# Refining a nanobody against a DUF995 protein

The surface this nanobody covers belongs to a DUF995 domain-containing protein from Paracoccaceae. It combines strands rich in aromatic side chains with loops that carry aspartates and arginines. The target sequence shown may be a single domain of the protein.

Target: MLIRTLILLALLAAPAPAQPPMSAEAFDAYTRGKTLFYGFDGQPYGVEQYLDGRRVIWSFLDSDCRHGVWYEEAGQICFLYEHRSDPQCWSYFISDGRLTARFENRTDATEIYESEEIGEKMQCFTPEAGS

Starting nanobody: QVQLVETGGGLVQTGGSLRLSCKASGRTSSTLSMGWFRQAPGKERDFVAKIHVITDFTTYADSVKGRFTISRDNASNMVYLLMNNLKPEDTAVYYCAARKSEAGRYYYAEEYDYWGQGTQVTVSS

Predicted structure:
Amino acid sequence: MLIRTLILLALLAAPAPAQPPMSAEAFDAYTRGKTLFYGFDGQPYGVEQYLDGRRVIWSFLDSDCRHGVWYEEAGQICFLYEHRSDPQCWSYFISDGRLTARFENRTDATEIYESEEIGEKMQCFTPEAGS
Amino acid sequence: QVQLVETGGGLVQTGGSLRLSCKASGRTSSTLSMGWFRQAPGKERDFVAKIHVITDFTTYADSVKGRFTISRDNASNMVYLLMNNLKPEDTAVYYCAARKSEAGRYYYAEEYDYWGQGTQVTVSS
């Protein structure tokens, strides 16, 4: 009576190659015409409105809004906001159909992620509703 | 779990300058904002300035715009307030404060999670 011992070899999956950051074209296609909310460490981080011509409006959800533009530099997506001469540069990725981003201006690998948590419209302080 | 210690207060003449420093220690990695409030005798703590700890975006109270500059050094967990063209109405105890999120009303002191003990700034005429 031969007992065949089935040895199940668990295939150790090789680690997947690191995903390259999104190109400018992929980022533009994903973001254009959208308002996207971002989170950090389980907390609201901010909201960005993506307009035609690679223009943006950013708020930390604090009623202050900052206008800027984005562009690609060295494989990164860089944002230059009004009243600043220094861009903020990020590497963007798609994970489960949503954006994640790593901050590139520092080496501490700070990350943010696209959130659905806040469905409310971006609120910007408008000191005067015009006349 | 975050400790804040202010230094750099003192007596200065009208038109003078001071730089306040705030050292953050403890579990600082979960805070998104640091800033300064000030409290004159008999008054509430009033917002002065804040800085976003990832991107260094700044916000100022209208009364200090163009005179005060907030900055930070990420490696040392330091936040600074450079105060130029000081006026007698700037006399107050200055408090360093930190919060976990930027969302909400940043000019309300009750929105901040961590506080220092304060440093006195006195501006003589």
């Amino acid at each position: 009576m031969l007992i065949r011992t089935l040895i199940l070899l668990a295939l150790l999956a090789a680690p997947a190659p690191a995903q390259p950051p999104m190109s400018a074209e992929a980022f533009d296609a994903y973001t254009r015409g959208k308002t996207l909310f971002y989170g950090f460490d389980g907390q609201p981080y901010g909201v960005e409105q993506y307009l035609d011509g690679r223009r943006v409006i950013w708020s930390f959800l604090d009623s202050d809004c900052r206008h800027g533009v984005w562009y690609e530099e060295a494989g990164q997506i860089c944002f230059l906001y009004e009243h600043r001469s220094d861009p903020q540069c990020w590497s963007y990725f798609i994970s489960d159909g949503r954006l994640t981003a790593r901050f590139e201006n520092r080496t501490d690998a700070t990350e943010i992620y696209e959130s659905e948590e806040i469905g409310e419209k971006m609120q910007c302080f408008t000191p005067e509703a015009g006349s | 779990q975050v400790q804040l210690v202010e230094t750099g207060g003192g007596l200065v003449q009208t038109g003078g300058s001071l730089r306040l420093s705030c050292k953050a220690s403890g579990r600082t990695s979960s805070t998104l904002s640091m800033g300064w409030f000030r409290q004159a005798p008999g008054k509430e703590r009033d917002f002065v300035a804040k800085i976003h700890v990832i991107t260094d975006f700044t916000t100022y109270a209208d009364s200090v715009k163009g005179r005060f500059t907030i900055s930070r050094d990420n490696a040392s967990n330091m936040v600074y307030l450079l105060m130029n063209n000081l006026k007698p109405e700037d006399t107050a105890v200055y408090y360093c404060a930190a919060r976990k999120s930027e969302a909400g009303r940043y000019y309300y002191a009750e929105e901040y999670d961590y506080w220092g003990q304060g440093t006195q700034v006195t501006v003589s005429s």

All structures and binding outcomes here are computed predictions, not experimental measurements. Residues are numbered sequentially along each chain, with no antibody numbering scheme.

The target's strands present F40, Y45, W90 and F103, along with R66, Y81 and Q88. Its loops contribute F60, L61, the acidic D62 and D64, and the basic R84 and R106. The nanobody meets this surface with its three variable loops, CDR1, CDR2 and CDR3, and a little of its framework.

Each candidate is compared with the parent sequence, meaning the best design up to that point. Every change is made in the nanobody.

## L32I + G104T

L32, in CDR1, rests against the target's F40 and Y45. G104, in CDR3, shares a backbone-to-backbone hydrogen bond with the target's L61. Together, the changes are predicted to destabilize the complex greatly.

I32 keeps both aromatic partners, but T104 loses the hydrogen bond and only grazes L61 and D62. The nanobody's Y106 also loses its hydrogen bond to the target's D64. The lost bonds suggest trouble in CDR3, although this pair cannot separate the two effects.

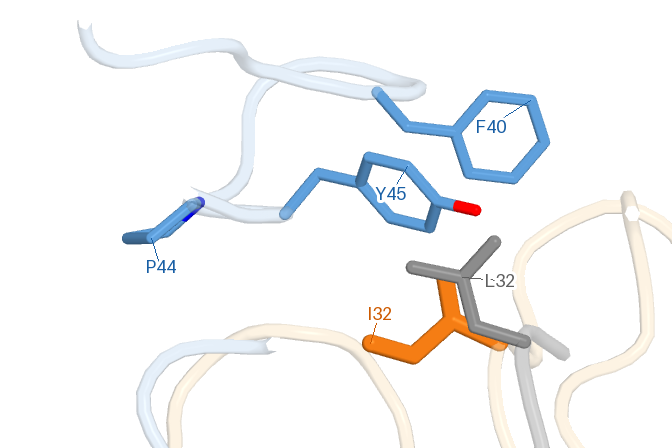
L32I beside the target's F40, P44 and Y45, with the old side chain in gray, the new one in orange and target residues in blue. In every panel, a dashed line is a polar contact in that particular model; the description keeps to bonds found in a majority of the models.

## G104S

This candidate changes only the glycine that bonds to the target's L61 backbone. For G104S, the predicted binding verdict is unfavorable.

Serine loses that bond, as threonine did. The nanobody's H52 also slips off the target's Y45, and its E102 off the target's F60. Glycine can bend and approach a partner in ways other residues cannot, so even a small side chain probably disturbs the backbone pairing.

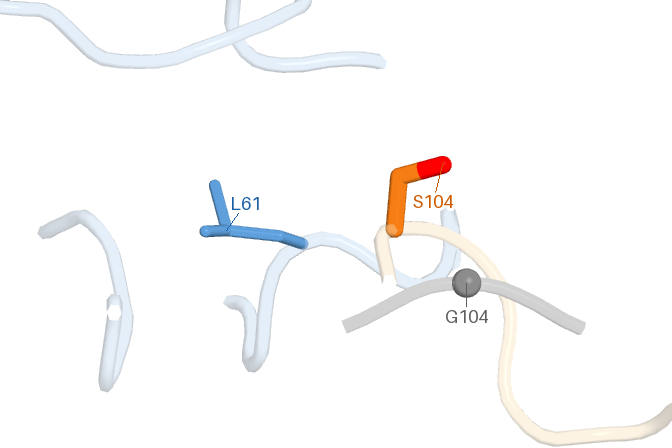
G104S near the target's L61.

## F57P + K100R

F57, in CDR2, sits among the target's F60, R66, Y81, R84 and Q88. K100, in CDR3, only brushes the target's Q43. The predicted call is that this pair sharply reduces binding.

The nanobody can no longer be placed reliably, so there are no new contacts to read. Proline removes a well-surrounded ring and constrains the backbone, while arginine preserves a peripheral charge. F57P is therefore the likelier cause, though it is not isolated.

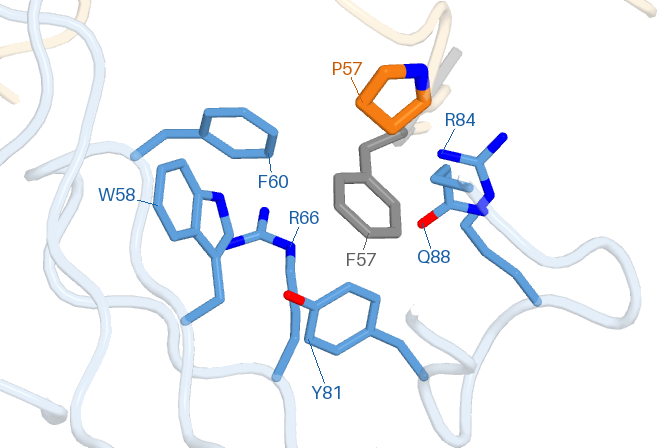
F57P among the target's W58, F60, R66, Y81, R84 and Q88.

## I54T + S101F

I54, in CDR2, nestles against the target's F40, Y45, F103 and T110, and hydrogen-bonds to R106 through the backbone. S101, in CDR3, lightly touches the target's Q43 and P44. The combination is expected to destabilize the complex severely.

No dependable binding arrangement emerges. Threonine brings a hydroxyl into a largely nonpolar pocket, and phenylalanine adds considerable bulk where a serine sat. Either could be responsible.

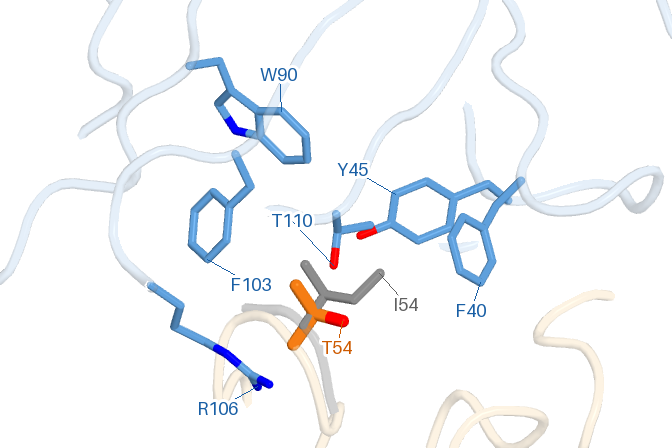
I54T with the target's F40, Y45, W90, F103, R106 and T110.

## T55L

T55, in CDR2, lies against the target's Q88 and makes a backbone hydrogen bond with R84. Here the computed binding verdict is unfavorable.

L55 keeps the hydrogen bond and trades Q88 for the target's Y45, F60, W90 and F103. Leucine among aromatic rings looks attractive, so the contacts do not explain the result. The larger side chain may crowd the site, a reminder that touching more residues need not mean fitting better.

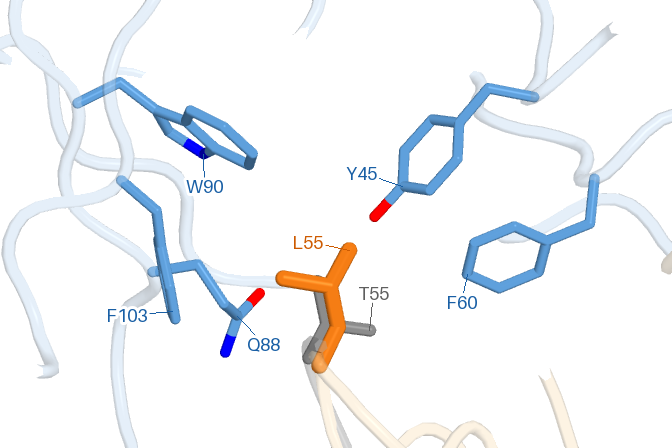
T55L amid the target's Y45, F60, Q88, W90 and F103.

## I54S

Now I54 changes alone, giving up the side chain that meets the target's F40, Y45, F103 and T110. The prediction for I54S is a steep reduction in binding.

The model finds no convincing placement for the nanobody. A small, polar serine probably leaves the hydrophobic pocket unfilled. This makes I54T a plausible culprit in the earlier pair, without clearing S101F.

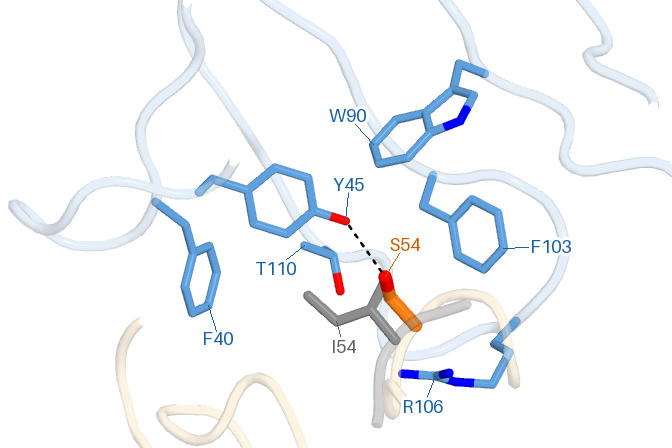
I54S facing the target's F40, Y45, W90, F103, R106 and T110.

## T55Y

Tyrosine replaces the threonine that touches the target's Q88 and bonds to R84. The change is predicted to destabilize the complex heavily.

The docking becomes too uncertain to interpret. Leucine fares poorly here and the bigger tyrosine worse still, which suggests limited room despite the inviting aromatic neighbors.

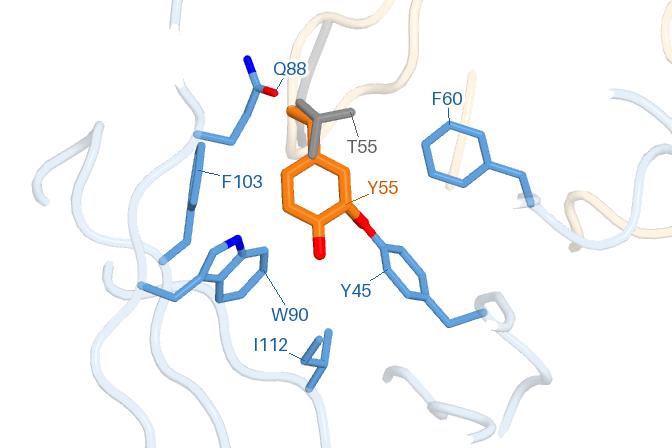
T55Y with the target's Y45, F60, Q88, W90, F103 and I112.

## L32W

Tryptophan takes the place of the CDR1 leucine that leans on the target's F40 and Y45. The modelled verdict on binding is strongly unfavorable.

No trustworthy complex results. Isoleucine, which is the same size as leucine, retained these contacts in its paired candidate. Tryptophan's rigid double ring is probably too large for the space.

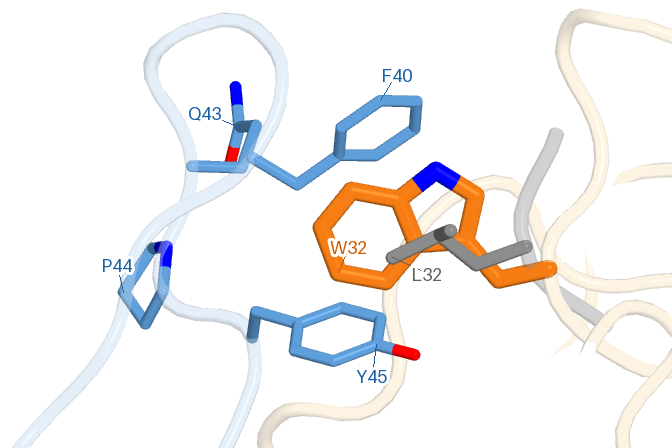
L32W next to the target's F40, Q43, P44 and Y45.

## Y106H

The nanobody's Y106, in CDR3, lies across the target's D62 and D64 and hydrogen-bonds to D64. The computed call is that histidine reduces binding.

H106 makes only glancing contact with the aspartates, and the hydrogen bond disappears. Histidine can donate such bonds, but it probably lacks the reach of tyrosine's hydroxyl.

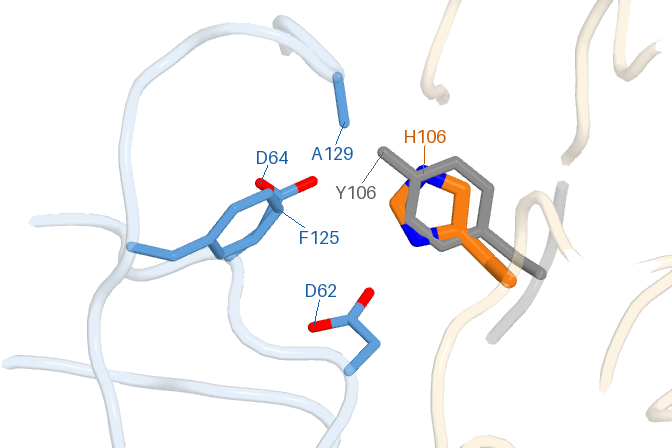
Y106H with the target's D62, D64, F125 and A129.

## Y106E

The same tyrosine, with its ring against the target's D62 and D64 and its bond to D64, now becomes glutamate. Y106E is predicted to destabilize the complex substantially.

E106 loses those interactions and puts a negative charge near D62. Repulsion added to lost contact would explain why it fares worse than histidine.

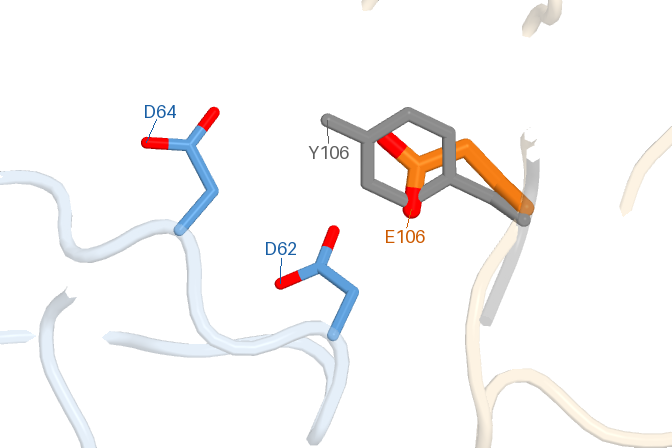
Y106E near the target's D62 and D64.

## S29K

S29, in CDR1, makes only marginal contact with the target's F40. For S29K, the predicted binding verdict is roughly neutral.

K29 skims F40 and D41 without forming a salt bridge, and the nanobody's Y106 no longer lies snugly against the target's D64. A flexible lysine at the rim probably stays mostly in water, gaining little from the nearby acid. The starting nanobody remains the parent sequence.

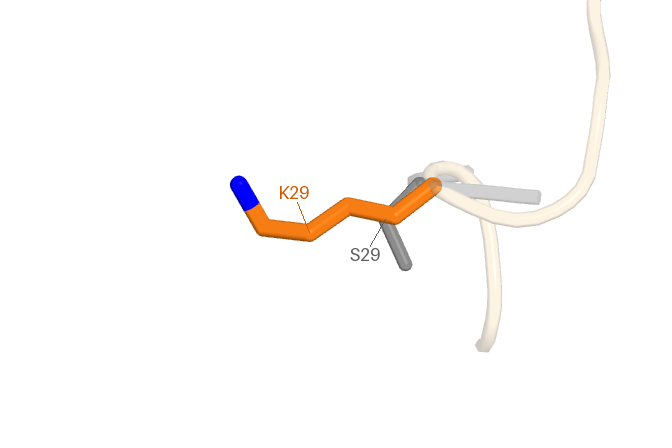
S29K, with no target residue near enough to be shown.

## T31I + S101T

T31, in CDR1, has no consistent contact with the target, while S101 just brushes the target's Q43 and P44. The predicted call is that the pair enhances binding.

I31 still has no stable partner, but T101 hydrogen-bonds to the backbone of P44. Elsewhere, the nanobody's T55 gains contact with the target's F103, its E102 is no longer close to the similarly charged D62, and its Y106 loses close contact with D64 while keeping the hydrogen bond.

Threonine's branching may hold its hydroxyl in a useful orientation. That is an appealing explanation, but neither change is tested alone. Both carry forward into the new parent sequence.

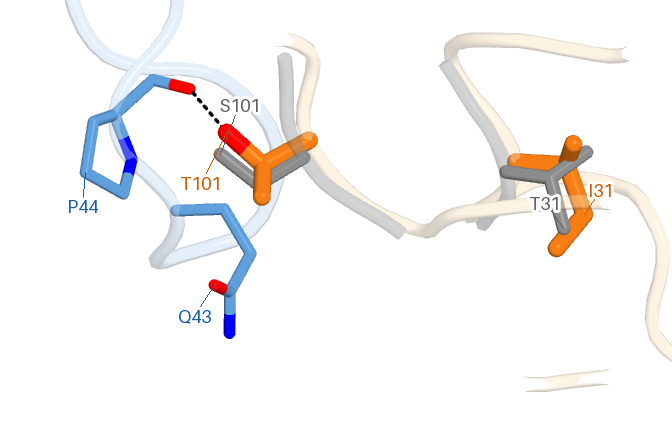
S101T and T31I, shown with the target's Q43 and P44.

## I54N + G104V

In the updated parent sequence, I54 contacts the target's F40, F103 and T110 and keeps its backbone bond to R106. G104 still pairs with the target's L61. These changes are expected to destabilize the complex drastically.

The binding mode cannot be predicted with confidence. Asparagine is another polar residue in the hydrophobic pocket, and valine is another side chain where glycine seems preferred. Both echo earlier candidates, but their contributions cannot be separated.

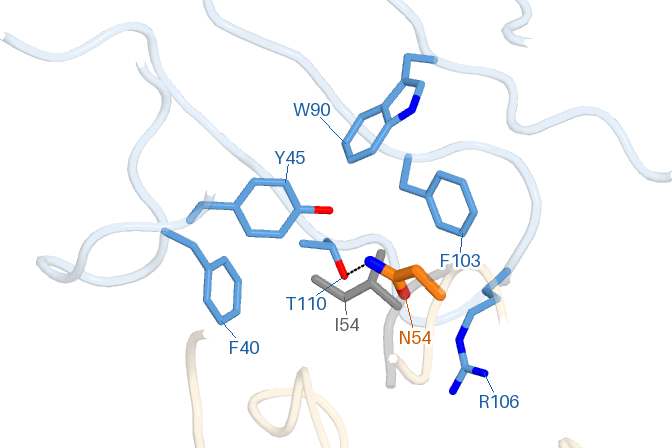
I54N among the target's F40, Y45, W90, F103, R106 and T110.

## K50R

K50, in CDR2, formed a salt bridge with the target's D62 in the starting design, but hardly reaches it in the current parent sequence. For K50R, the predicted binding verdict is favorable.

R50 forms salt bridges with both D62 and D64. The nanobody's A103 also gains a backbone-to-backbone hydrogen bond with the target's F60. Arginine's longer reach and broad charged tip probably let it span the acidic pair, outweighing any repulsion from the target's nearby R66. K50R joins the parent sequence.

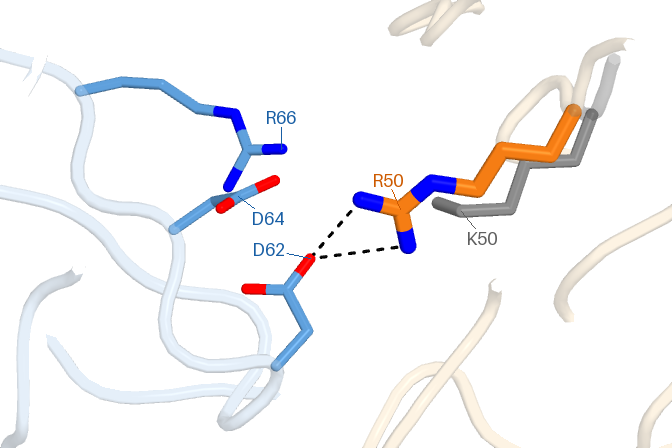
K50R with the target's D62, D64 and R66.

## H52K + F57V

Both positions lie in CDR2. H52 rests on the target's Y45 and F60, and F57 on the target's F60, R66, Y81 and R84. The computed call is that this pair greatly reduces binding.

The model cannot settle on a credible complex. Lysine puts a charge against aromatic residues, and valine covers much less surface than phenylalanine. Losing either ring could matter, and the parent sequence stays unchanged.

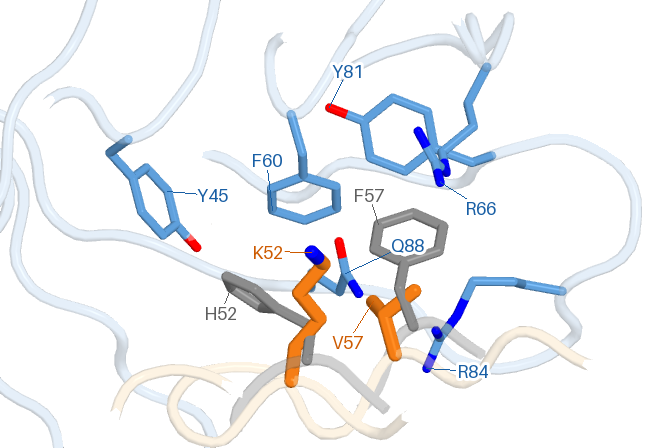
F57V and H52K with the target's Y45, F60, R66, Y81, R84 and Q88.

## The resulting design

The best design carries T31I + K50R + S101T. It is predicted to bind better than the starting nanobody, and its interface is modelled with confidence.

Final nanobody: QVQLVETGGGLVQTGGSLRLSCKASGRTSSILSMGWFRQAPGKERDFVARIHVITDFTTYADSVKGRFTISRDNASNMVYLLMNNLKPEDTAVYYCAARKTEAGRYYYAEEYDYWGQGTQVTVSS

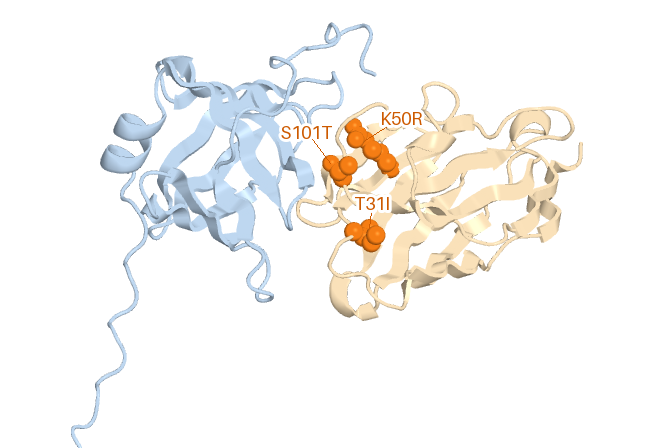
The whole final complex, with the target in pale blue, the nanobody in pale orange and side chains that differ from the start as orange spheres.

## What this target wants from a binder

On the aromatic surface, the predictions favor a close fit of moderate size. That means the nanobody's hydrophobic I54 against the target's F40 and F103, its L32 against F40 and Y45, and a compact T55 alongside. They also support keeping the nanobody's H52 and F57 rings around the target's F60, though these were changed only in pairs.

At the target's D62 and D64, the predictions favor long hydrogen-bond donors: arginine at nanobody position 50 and tyrosine at 106. Glycine at 104 preserves backbone pairing with the target's L61. Threonine at 101 can bond to the target's P44 backbone, but its predicted benefit is known only together with I31.

In the nanobody, the predictions argue against polar residues at 54, extra bulk at 32 or 55, a side chain at 104, and a shorter or acidic residue at 106.